# Reading a minibinder's interface with FlgC

FlgC is a rod protein of the bacterial flagellar basal body. The site considered here is mostly helical, formed by stretches near both ends of its chain.

Target sequence: MPAMNIFDVAGSAMAAQSQRMNVTASNLANADSVVSPDGQAYRAKQVVFGMAPTPGQTDVGGVQVQGVSEDPSPPRMVHNPTHPMANAQGYVVMPNVNPVEEMVNMISASRSYQANVEVLNTAKNMMLKTLTIGQ

The starting design is a 73-residue minibinder: SPSASEEARAALRALVEAIDKLLGLLQRVLALMSRLPDIPEKNPGDDEGYQEVAADFDQVVEDFRALKAEVAQ

The predicted pose of the binder on its target:
Amino acid sequence: MPAMNIFDVAGSAMAAQSQRMNVTASNLANADSVVSPDGQAYRAKQVVFGMAPTPGQTDVGGVQVQGVSEDPSPPRMVHNPTHPMANAQGYVVMPNVNPVEEMVNMISASRSYQANVEVLNTAKNMMLKTLTIGQ
Amino acid sequence: SPSASEEARAALRALVEAIDKLLGLLQRVLALMSRLPDIPEKNPGDDEGYQEVAADFDQVVEDFRALKAEVAQ
């Protein structure tokens, strides 16, 4: 496999997982961000995946980030009448972030990324063995 | 001038070194990913933690671009 293909594959995987982690981190950081009277509610972000835009001769089923979109789900309403931002009914408008789902997504992304690390480490070890055998 | 076999072995050693550097970058990303579950309850003060992780991700991307350009030479 050409050296540049290894770097393109690793680069694609790194960009995809880095963007996924950035989106998850933003969602978690904003999970309790309450809407101010003059502001808009934070809306959870989703990473949009698609097939890698690679020439057809390398029909590898790679996944690449095509963009980031907002989750259309409605905001969460939490009853907390003592909260400074509670509405007249005692509800606080919270972002549509599910912390459990975000943690699951983060764990999944971490495991997928570790698999890429293991593949590259195995490739390195094979190249080292080739150098040893050639001696 | 060096033999073709010597040139091939030198190129392979350079590739192994580049892969080793790439593995280092990937390990930095994994370390950054492991810091995110440590922000379980959000408040305005935790924004600095998010910003630090985001900045570190940007640095890894820049380091990767530099490594890729170095290997392409």
């Amino acid at each position: 496999m050409p050296a540049m293909n290894i770097f393109d594959v690793a680069g694609s995987a790194m960009a995809a997982q880095s963007q996924r982690m950035n989106v998850t981190a933003s969602n978690l950081a904003n999970a309790d961000s309450v809407v101010s009277p003059d502001g808009q509610a934070y809306r959870a972000k989703q990473v949009v995946f698609g097939m890698a835009p690679t020439p057809g001769q390398t029909d590898v089923g790679g996944v690449q980030v095509q963009g980031v979109s907002e989750d259309p789900s409605p905001p969460r309403m939490v009853h907390n009448p003592t909260h400074p931002m509670a509405n007249a009914q005692g509800y606080v408008v919270m972002p549509n972030v599910n912390p459990v789902e975000e943690m699951v997504n983060m764990i999944s992304a971490s495991r997928s990324y570790q698999a890429n690390v293991e593949v590259l480490n195995t490739a390195k070890n094979m190249m080292l063995k080739t150098l040893t055998i050639g001696q | 001038s060096p033999s073709a076999s010597e040139e091939a072995r030198a190129a392979l050693r350079a590739l192994v070194e580049a892969i080793d550097k790439l593995l280092g970058l990937l390990q930095r990303v994994l370390a950054l990913m492991s810091r995110l579950p440590d922000i379980p309850e959000k408040n305005p003060g935790d924004d600095e933690g998010y910003q630090e992780v985001a900045a570190d991700f940007d640095q890894v991307v820049e380091d990767f671009r530099a490594l890729k350009a170095e290997v392409a030479q």

All structures and binding effects described here are computed, and none has been measured. Each mutant is made from the best design so far, called the baseline, and compared with it.

## L12W/L36W

The starting design has no reliable modelled placement on FlgC, so these leucines in its first helix have no assignable partners. Is swapping both for bulky tryptophan an upgrade for binding?

No, the prediction is a sideways move. The mutant cannot be placed reliably either, so no contacts explain the result. The starting design remains the baseline.

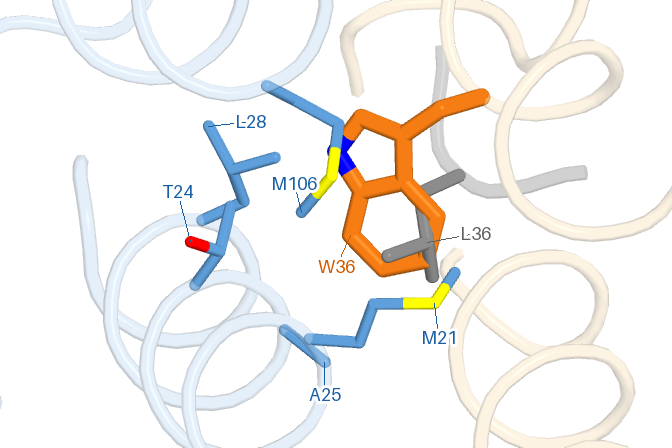
Binder substitution L36W with target M21, T24, A25, L28 and M106, showing the old side chain in gray, the new one in orange and target residues in blue. Each close-up shows one of several predicted models, with close polar atoms joined by dashes; the text goes by what most predictions agree on, which may be fewer bonds.

## R9L/Q27F

These substitutions make two polar positions in the binder's first helix hydrophobic. Neither has an established partner. True or false: with R9L/Q27F, the binder no longer binds as well as the baseline.

False; it is predicted to bind about as well. Its position on FlgC stays uncertain despite the added hydrophobic surface, and both substitutions are dropped.

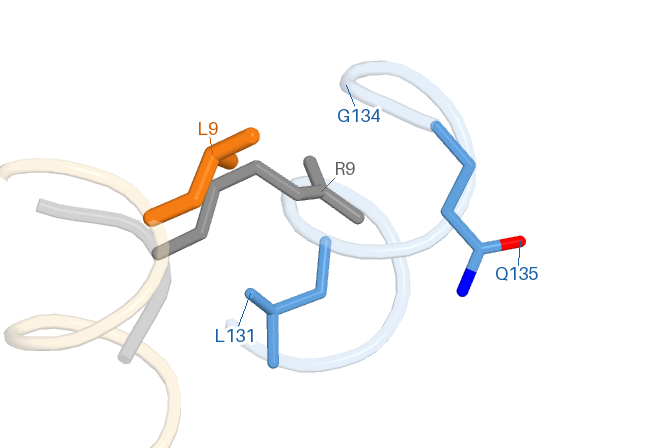
Binder substitution R9L with target L131, G134 and Q135.

## D47R

D47 lies in the binder's second helix, its contacts likewise unknown. What consequence does reversing its charge have for binding?

Predicted binding becomes stronger, and the binder now takes a well-defined position. R47 rests against target A29 and hydrogen-bonds to target S33. Arginine's reach and hydrogen-bond donors may anchor this end of the binder, though removing the negative charge could also matter. This mutant becomes the baseline.

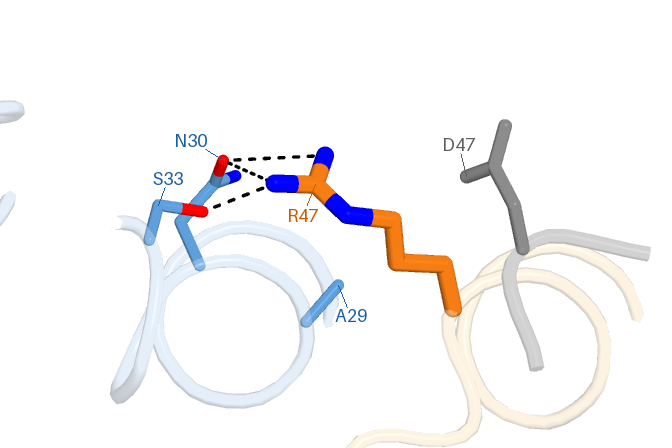
Binder substitution D47R with target A29, N30 and S33.

## R13V

In the binder's first helix, R13 lies against target L131. Is the much shorter valine an upgrade?

No, modelled binding stays about level. V13 still touches target L131, suggesting that this contact needs only some hydrocarbon surface, which both side chains offer. The baseline keeps R13.

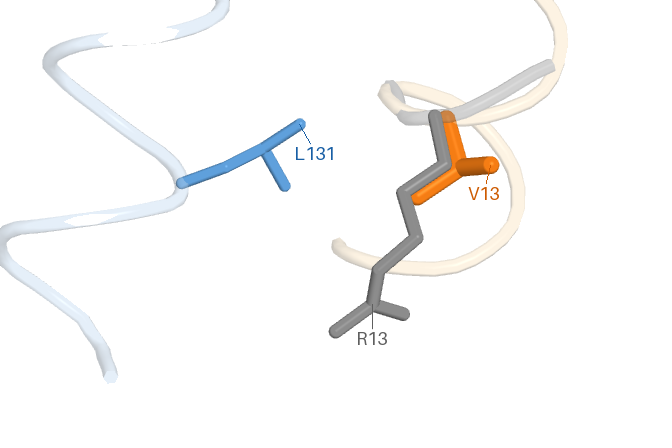
Binder substitution R13V with target L131.

## I19V

Binder I19, further along the first helix, meets target L120 and M127. True or false: trimming it to valine leaves the binder binding less well.

False; predicted binding holds. V19 keeps those partners and also touches target K124, as does binder L23. The patch apparently accepts a slightly smaller hydrophobic residue, but without a gain, I19 stays.

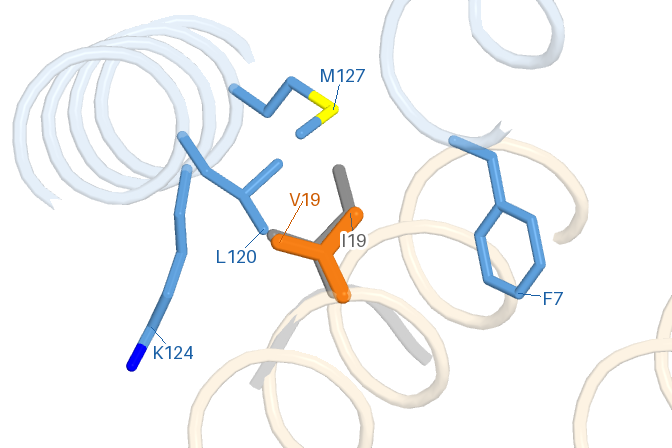
Binder substitution I19V with target F7, L120, K124 and M127.

## V16P/R47E

Binder V16, in the first helix, contacts target K124 and M127, while R47 engages target A29 and S33. What do proline and glutamate at these positions do to binding?

Predicted binding becomes far weaker, and the binder loses its defined placement. Proline lacks the backbone hydrogen-bond donor that a helix needs, and glutamate restores the negative charge present at the start. Either could be responsible, and neither is kept.

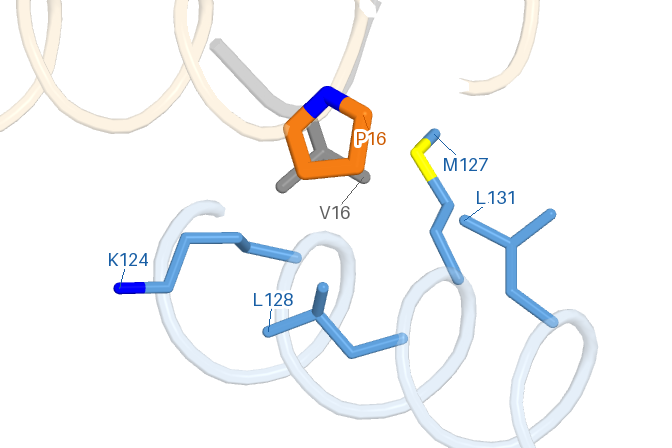
Binder substitution V16P with target K124, M127, L128 and L131.

## L25V

L25, in the binder's first helix, leans on target M14. Is valine here an upgrade over the baseline?

No, it computes as a sideways move. V25 still reaches target M14, whose flexible side chain may accommodate either neighbor. L25 is retained.

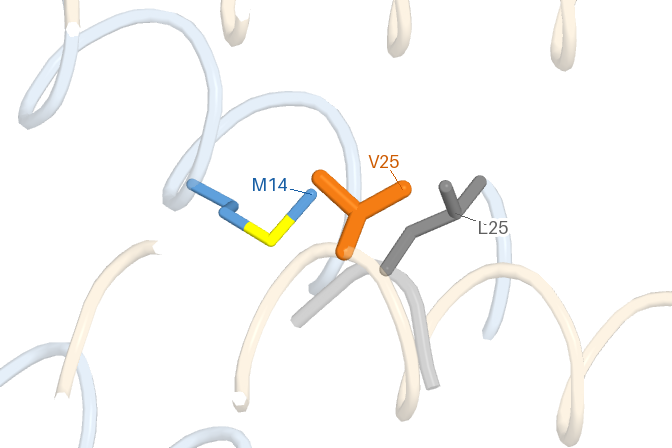
Binder substitution L25V with target M14.

## L15F

The binder's L15, also in the first helix, touches target A3 and M127. True or false: with an aromatic ring here, binding falls below the baseline.

False; the mutant is expected to bind just as well. F15 has the same partners, and binder L23 picks up target K124. The ring seems to fit without offering more than leucine does, so the baseline stands.

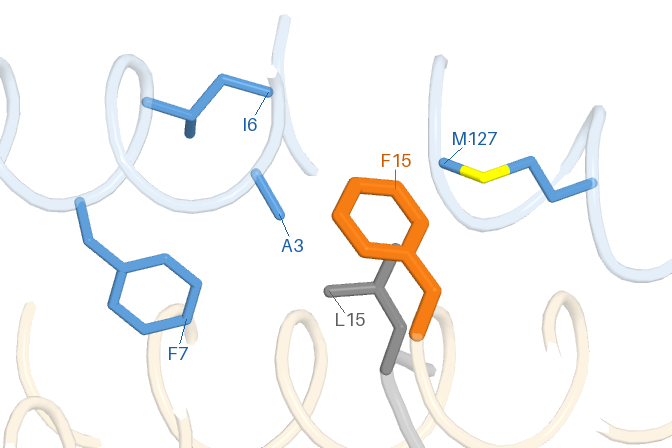
Binder substitution L15F with target A3, I6, F7 and M127.

## I19K

Binder I19 sits against the hydrophobic side chains of target L120 and M127. What consequence does a long, positively charged lysine have here?

Computed binding becomes far weaker, with no dependable placement left. Since valine is tolerated, the likely problem is burying a charge in a nonpolar patch, perhaps compounded by repulsion from target K124. I19 stays.

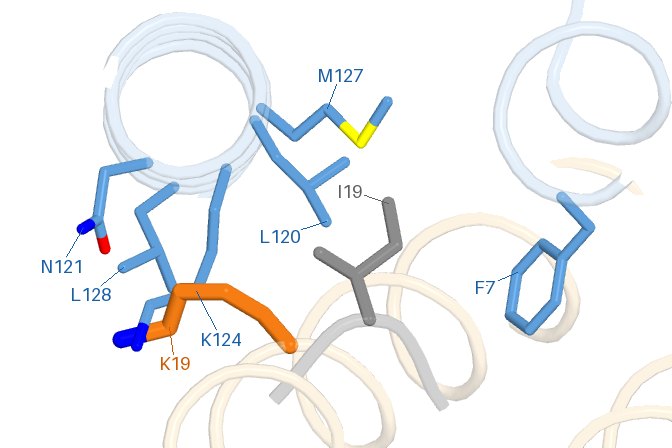
Binder mutant I19K laid onto the baseline's pose, with target F7, L120, N121, K124, M127 and L128.

## L26M/Y50M

L26, in the binder's first helix, contacts target M14, Y113 and V117. Y50, in its second, covers target A25, L28 and A29. Is methionine at both positions an upgrade?

Yes, it is a predicted upgrade. M26 keeps leucine's partners, adds target N116 and makes a backbone hydrogen bond to target Y113. M50 gives up target A25, while binder K68 gains target F7. Flexible methionine may settle more easily into these surfaces, but neither substitution can be credited alone. Both enter the baseline.

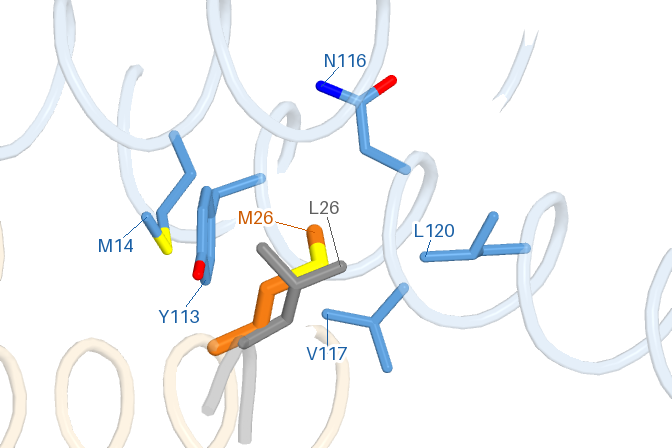
Binder substitution L26M with target M14, Y113, N116, V117 and L120.

## D20T/L30Q

On the binder's first helix, D20 forms a salt bridge with target K124, and L30 lies against target Y113 and Q114. True or false: with D20T/L30Q, the binder no longer matches the baseline.

False; modelled binding is about equal. T20 hydrogen-bonds to target K124, and Q30 retains target Y113. Binder V61 and F64 gain target Q19 and S12 respectively, while K68 leaves target F7. These exchanges may roughly cancel. Neither substitution is adopted.

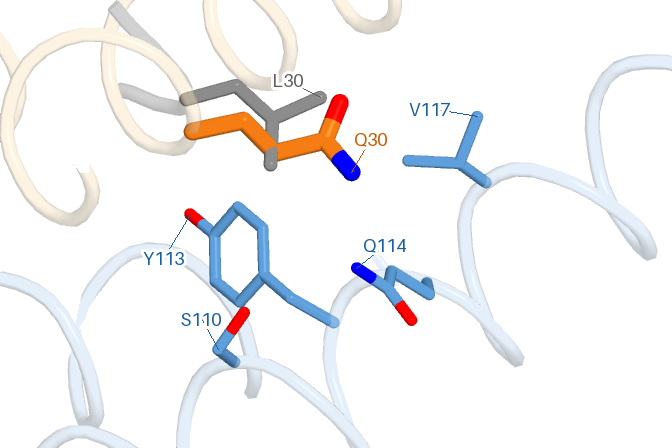
Binder substitution L30Q with target S110, Y113, Q114 and V117.

## P37F/F64G

Binder P37, late in the first helix, touches target M106. F64, in the second, spreads over target F7, G11, M14 and A15. How does adding one aromatic ring and removing another affect binding?

Predicted binding is essentially unchanged. F37 extends to target I107 and S110, whereas G64 only grazes target M14. Binder V61 and K68 lose target A15 and F7 respectively. A gain at 37 may offset a loss at 64, or both effects may be small. The baseline is unaltered.

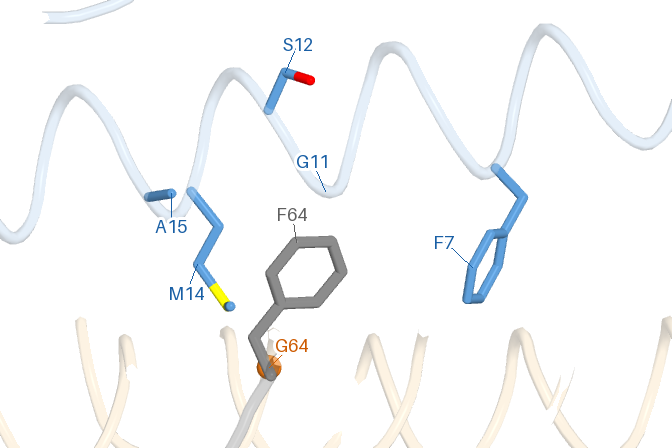
Binder substitution F64G with target F7, G11, S12, M14 and A15.

## F64Y

Binder F64 therefore still covers target F7, G11, M14 and A15. Is adding a hydroxyl to its ring an upgrade?

Yes, computed binding improves. Y64 stays on target G11, M14 and A15, although both it and binder K68 lose target F7. Binder P40 gains target M103, and V61 gains target Q19. Tyrosine may suit a partly exposed position, but no new hydrogen bond appears, and the contacts do not clearly explain the gain. Y64 is carried forward.

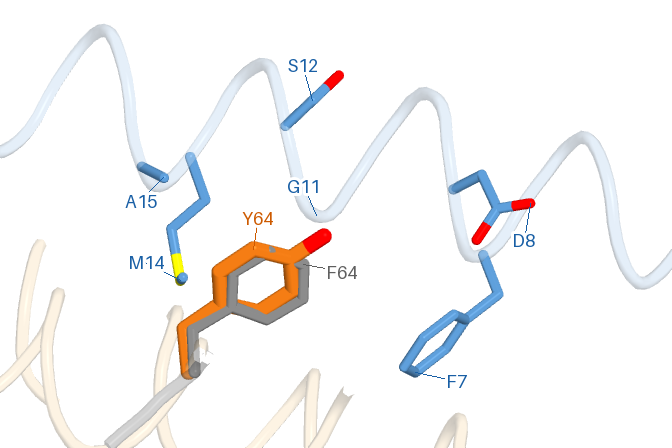
Binder substitution F64Y with target F7, D8, G11, S12, M14 and A15.

## M26K/P37I

Back in the binder's first helix, M26 sits among target M14, Y113, N116 and V117, and P37 meets target M106. What consequence does M26K/P37I have for binding?

Binding is predicted to strengthen. K26 lies along target M14, Y113, V117 and L120 and hydrogen-bonds to the backbone of target A10. I37 touches target M106 and I107. Elsewhere, binder Y64 gains target S12, L15 loses target M4, and V61 loses target S18 and Q19.

Lysine plausibly fits because its hydrocarbon stem packs while its charged tip finds a partner. Isoleucine may improve packing and regularize the helix. Their contributions cannot be separated, and both join the baseline.

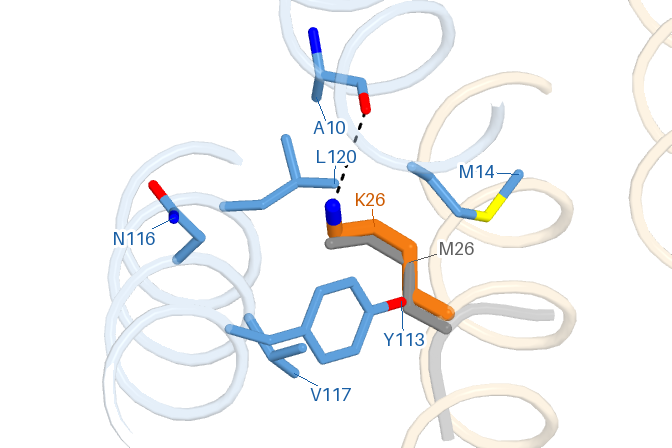
Binder substitution M26K with target A10, M14, Y113, N116, V117 and L120.

## V29L/D58H

V29, in the binder's first helix, nestles against target M14 and Y113. D58, in its second, hydrogen-bonds to target N22. Is enlarging both side chains an upgrade?

No, it is a large predicted downgrade. L29 trades target M14 for S18, and H58 merely brushes target N22. Binder V61 regains target S18, but K26 loses target M14, and I19 and L23 lose target K124. Leucine may nudge the helix out of place, the missing hydrogen bond may be costly, or both. Neither substitution is kept.

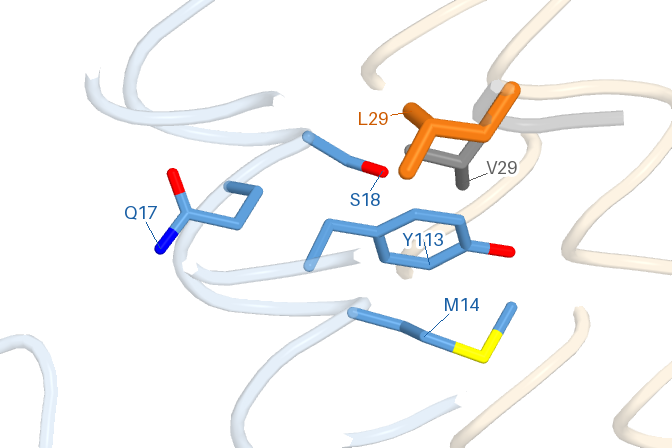
Binder substitution V29L with target M14, Q17, S18 and Y113.

## R65K/K68R

In the binder's second helix, R65 only skims target Q19, and K68 makes glancing contact with target F7 and D8. True or false: exchanging these residues weakens binding.

False; expected binding is much the same. K65 has no consistent partner, and R68 remains at the fringe of target F7 and D8. These positions probably contribute little, and both charges are preserved. The baseline stays.

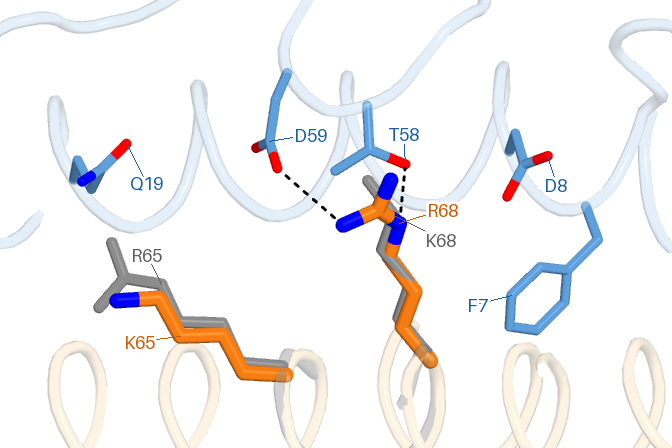
Binder substitutions R65K/K68R with target F7, D8, Q19, T58 and D59.

## What FlgC wants from a binder

The best design carries L26K/P37I/D47R/Y50M/F64Y relative to the start. It has a confidently modelled interface and is predicted to bind far better.

Its sequence: SPSASEEARAALRALVEAIDKLLGLKQRVLALMSRLIDIPEKNPGDREGMQEVAADFDQVVEDYRALKAEVAQ

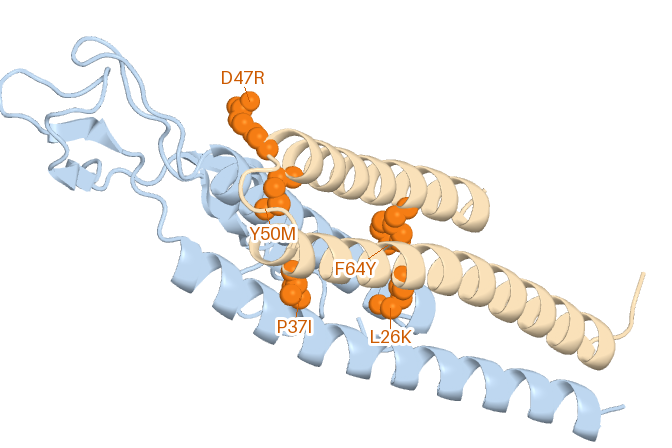
The whole final complex, with the target in pale blue, the binder in pale orange and side chains that differ from the start as orange spheres.

The predictions favor a long hydrophobic face on the binder's first helix. Binder L12, V16, I19, L22 and L23 line a target surface that includes F7, L120, M127 and L131. Binder V29, M33, L36 and I37 continue across target M14, Y113, M21 and M106. Within this face, position 26 suits a long side chain such as lysine, whose tip can reach the target backbone, although its predicted benefit appears only alongside I37.

On the second helix, the predictions favor arginine at 47 and tyrosine at 64, each supported by a single substitution. In the final model, R47 hydrogen-bonds to target N30 instead of S33, and Y64 touches target F7 again and hydrogen-bonds to the backbone of target S12. Between them, binder M50 and F57 supply nonpolar packing, and D58 hydrogen-bonds to target N22.

The predictions argue against lysine at binder position 19, where a branched hydrophobic residue fits. They also disfavor proline at 16 combined with an acid at 47, and leucine at 29 combined with histidine at 58. Binder positions 13, 15, 25, 65 and 68 tolerate the alternatives tried. Overall, they favor intact helices and snug hydrophobic packing, with charge at the interface placed where it can find a polar partner.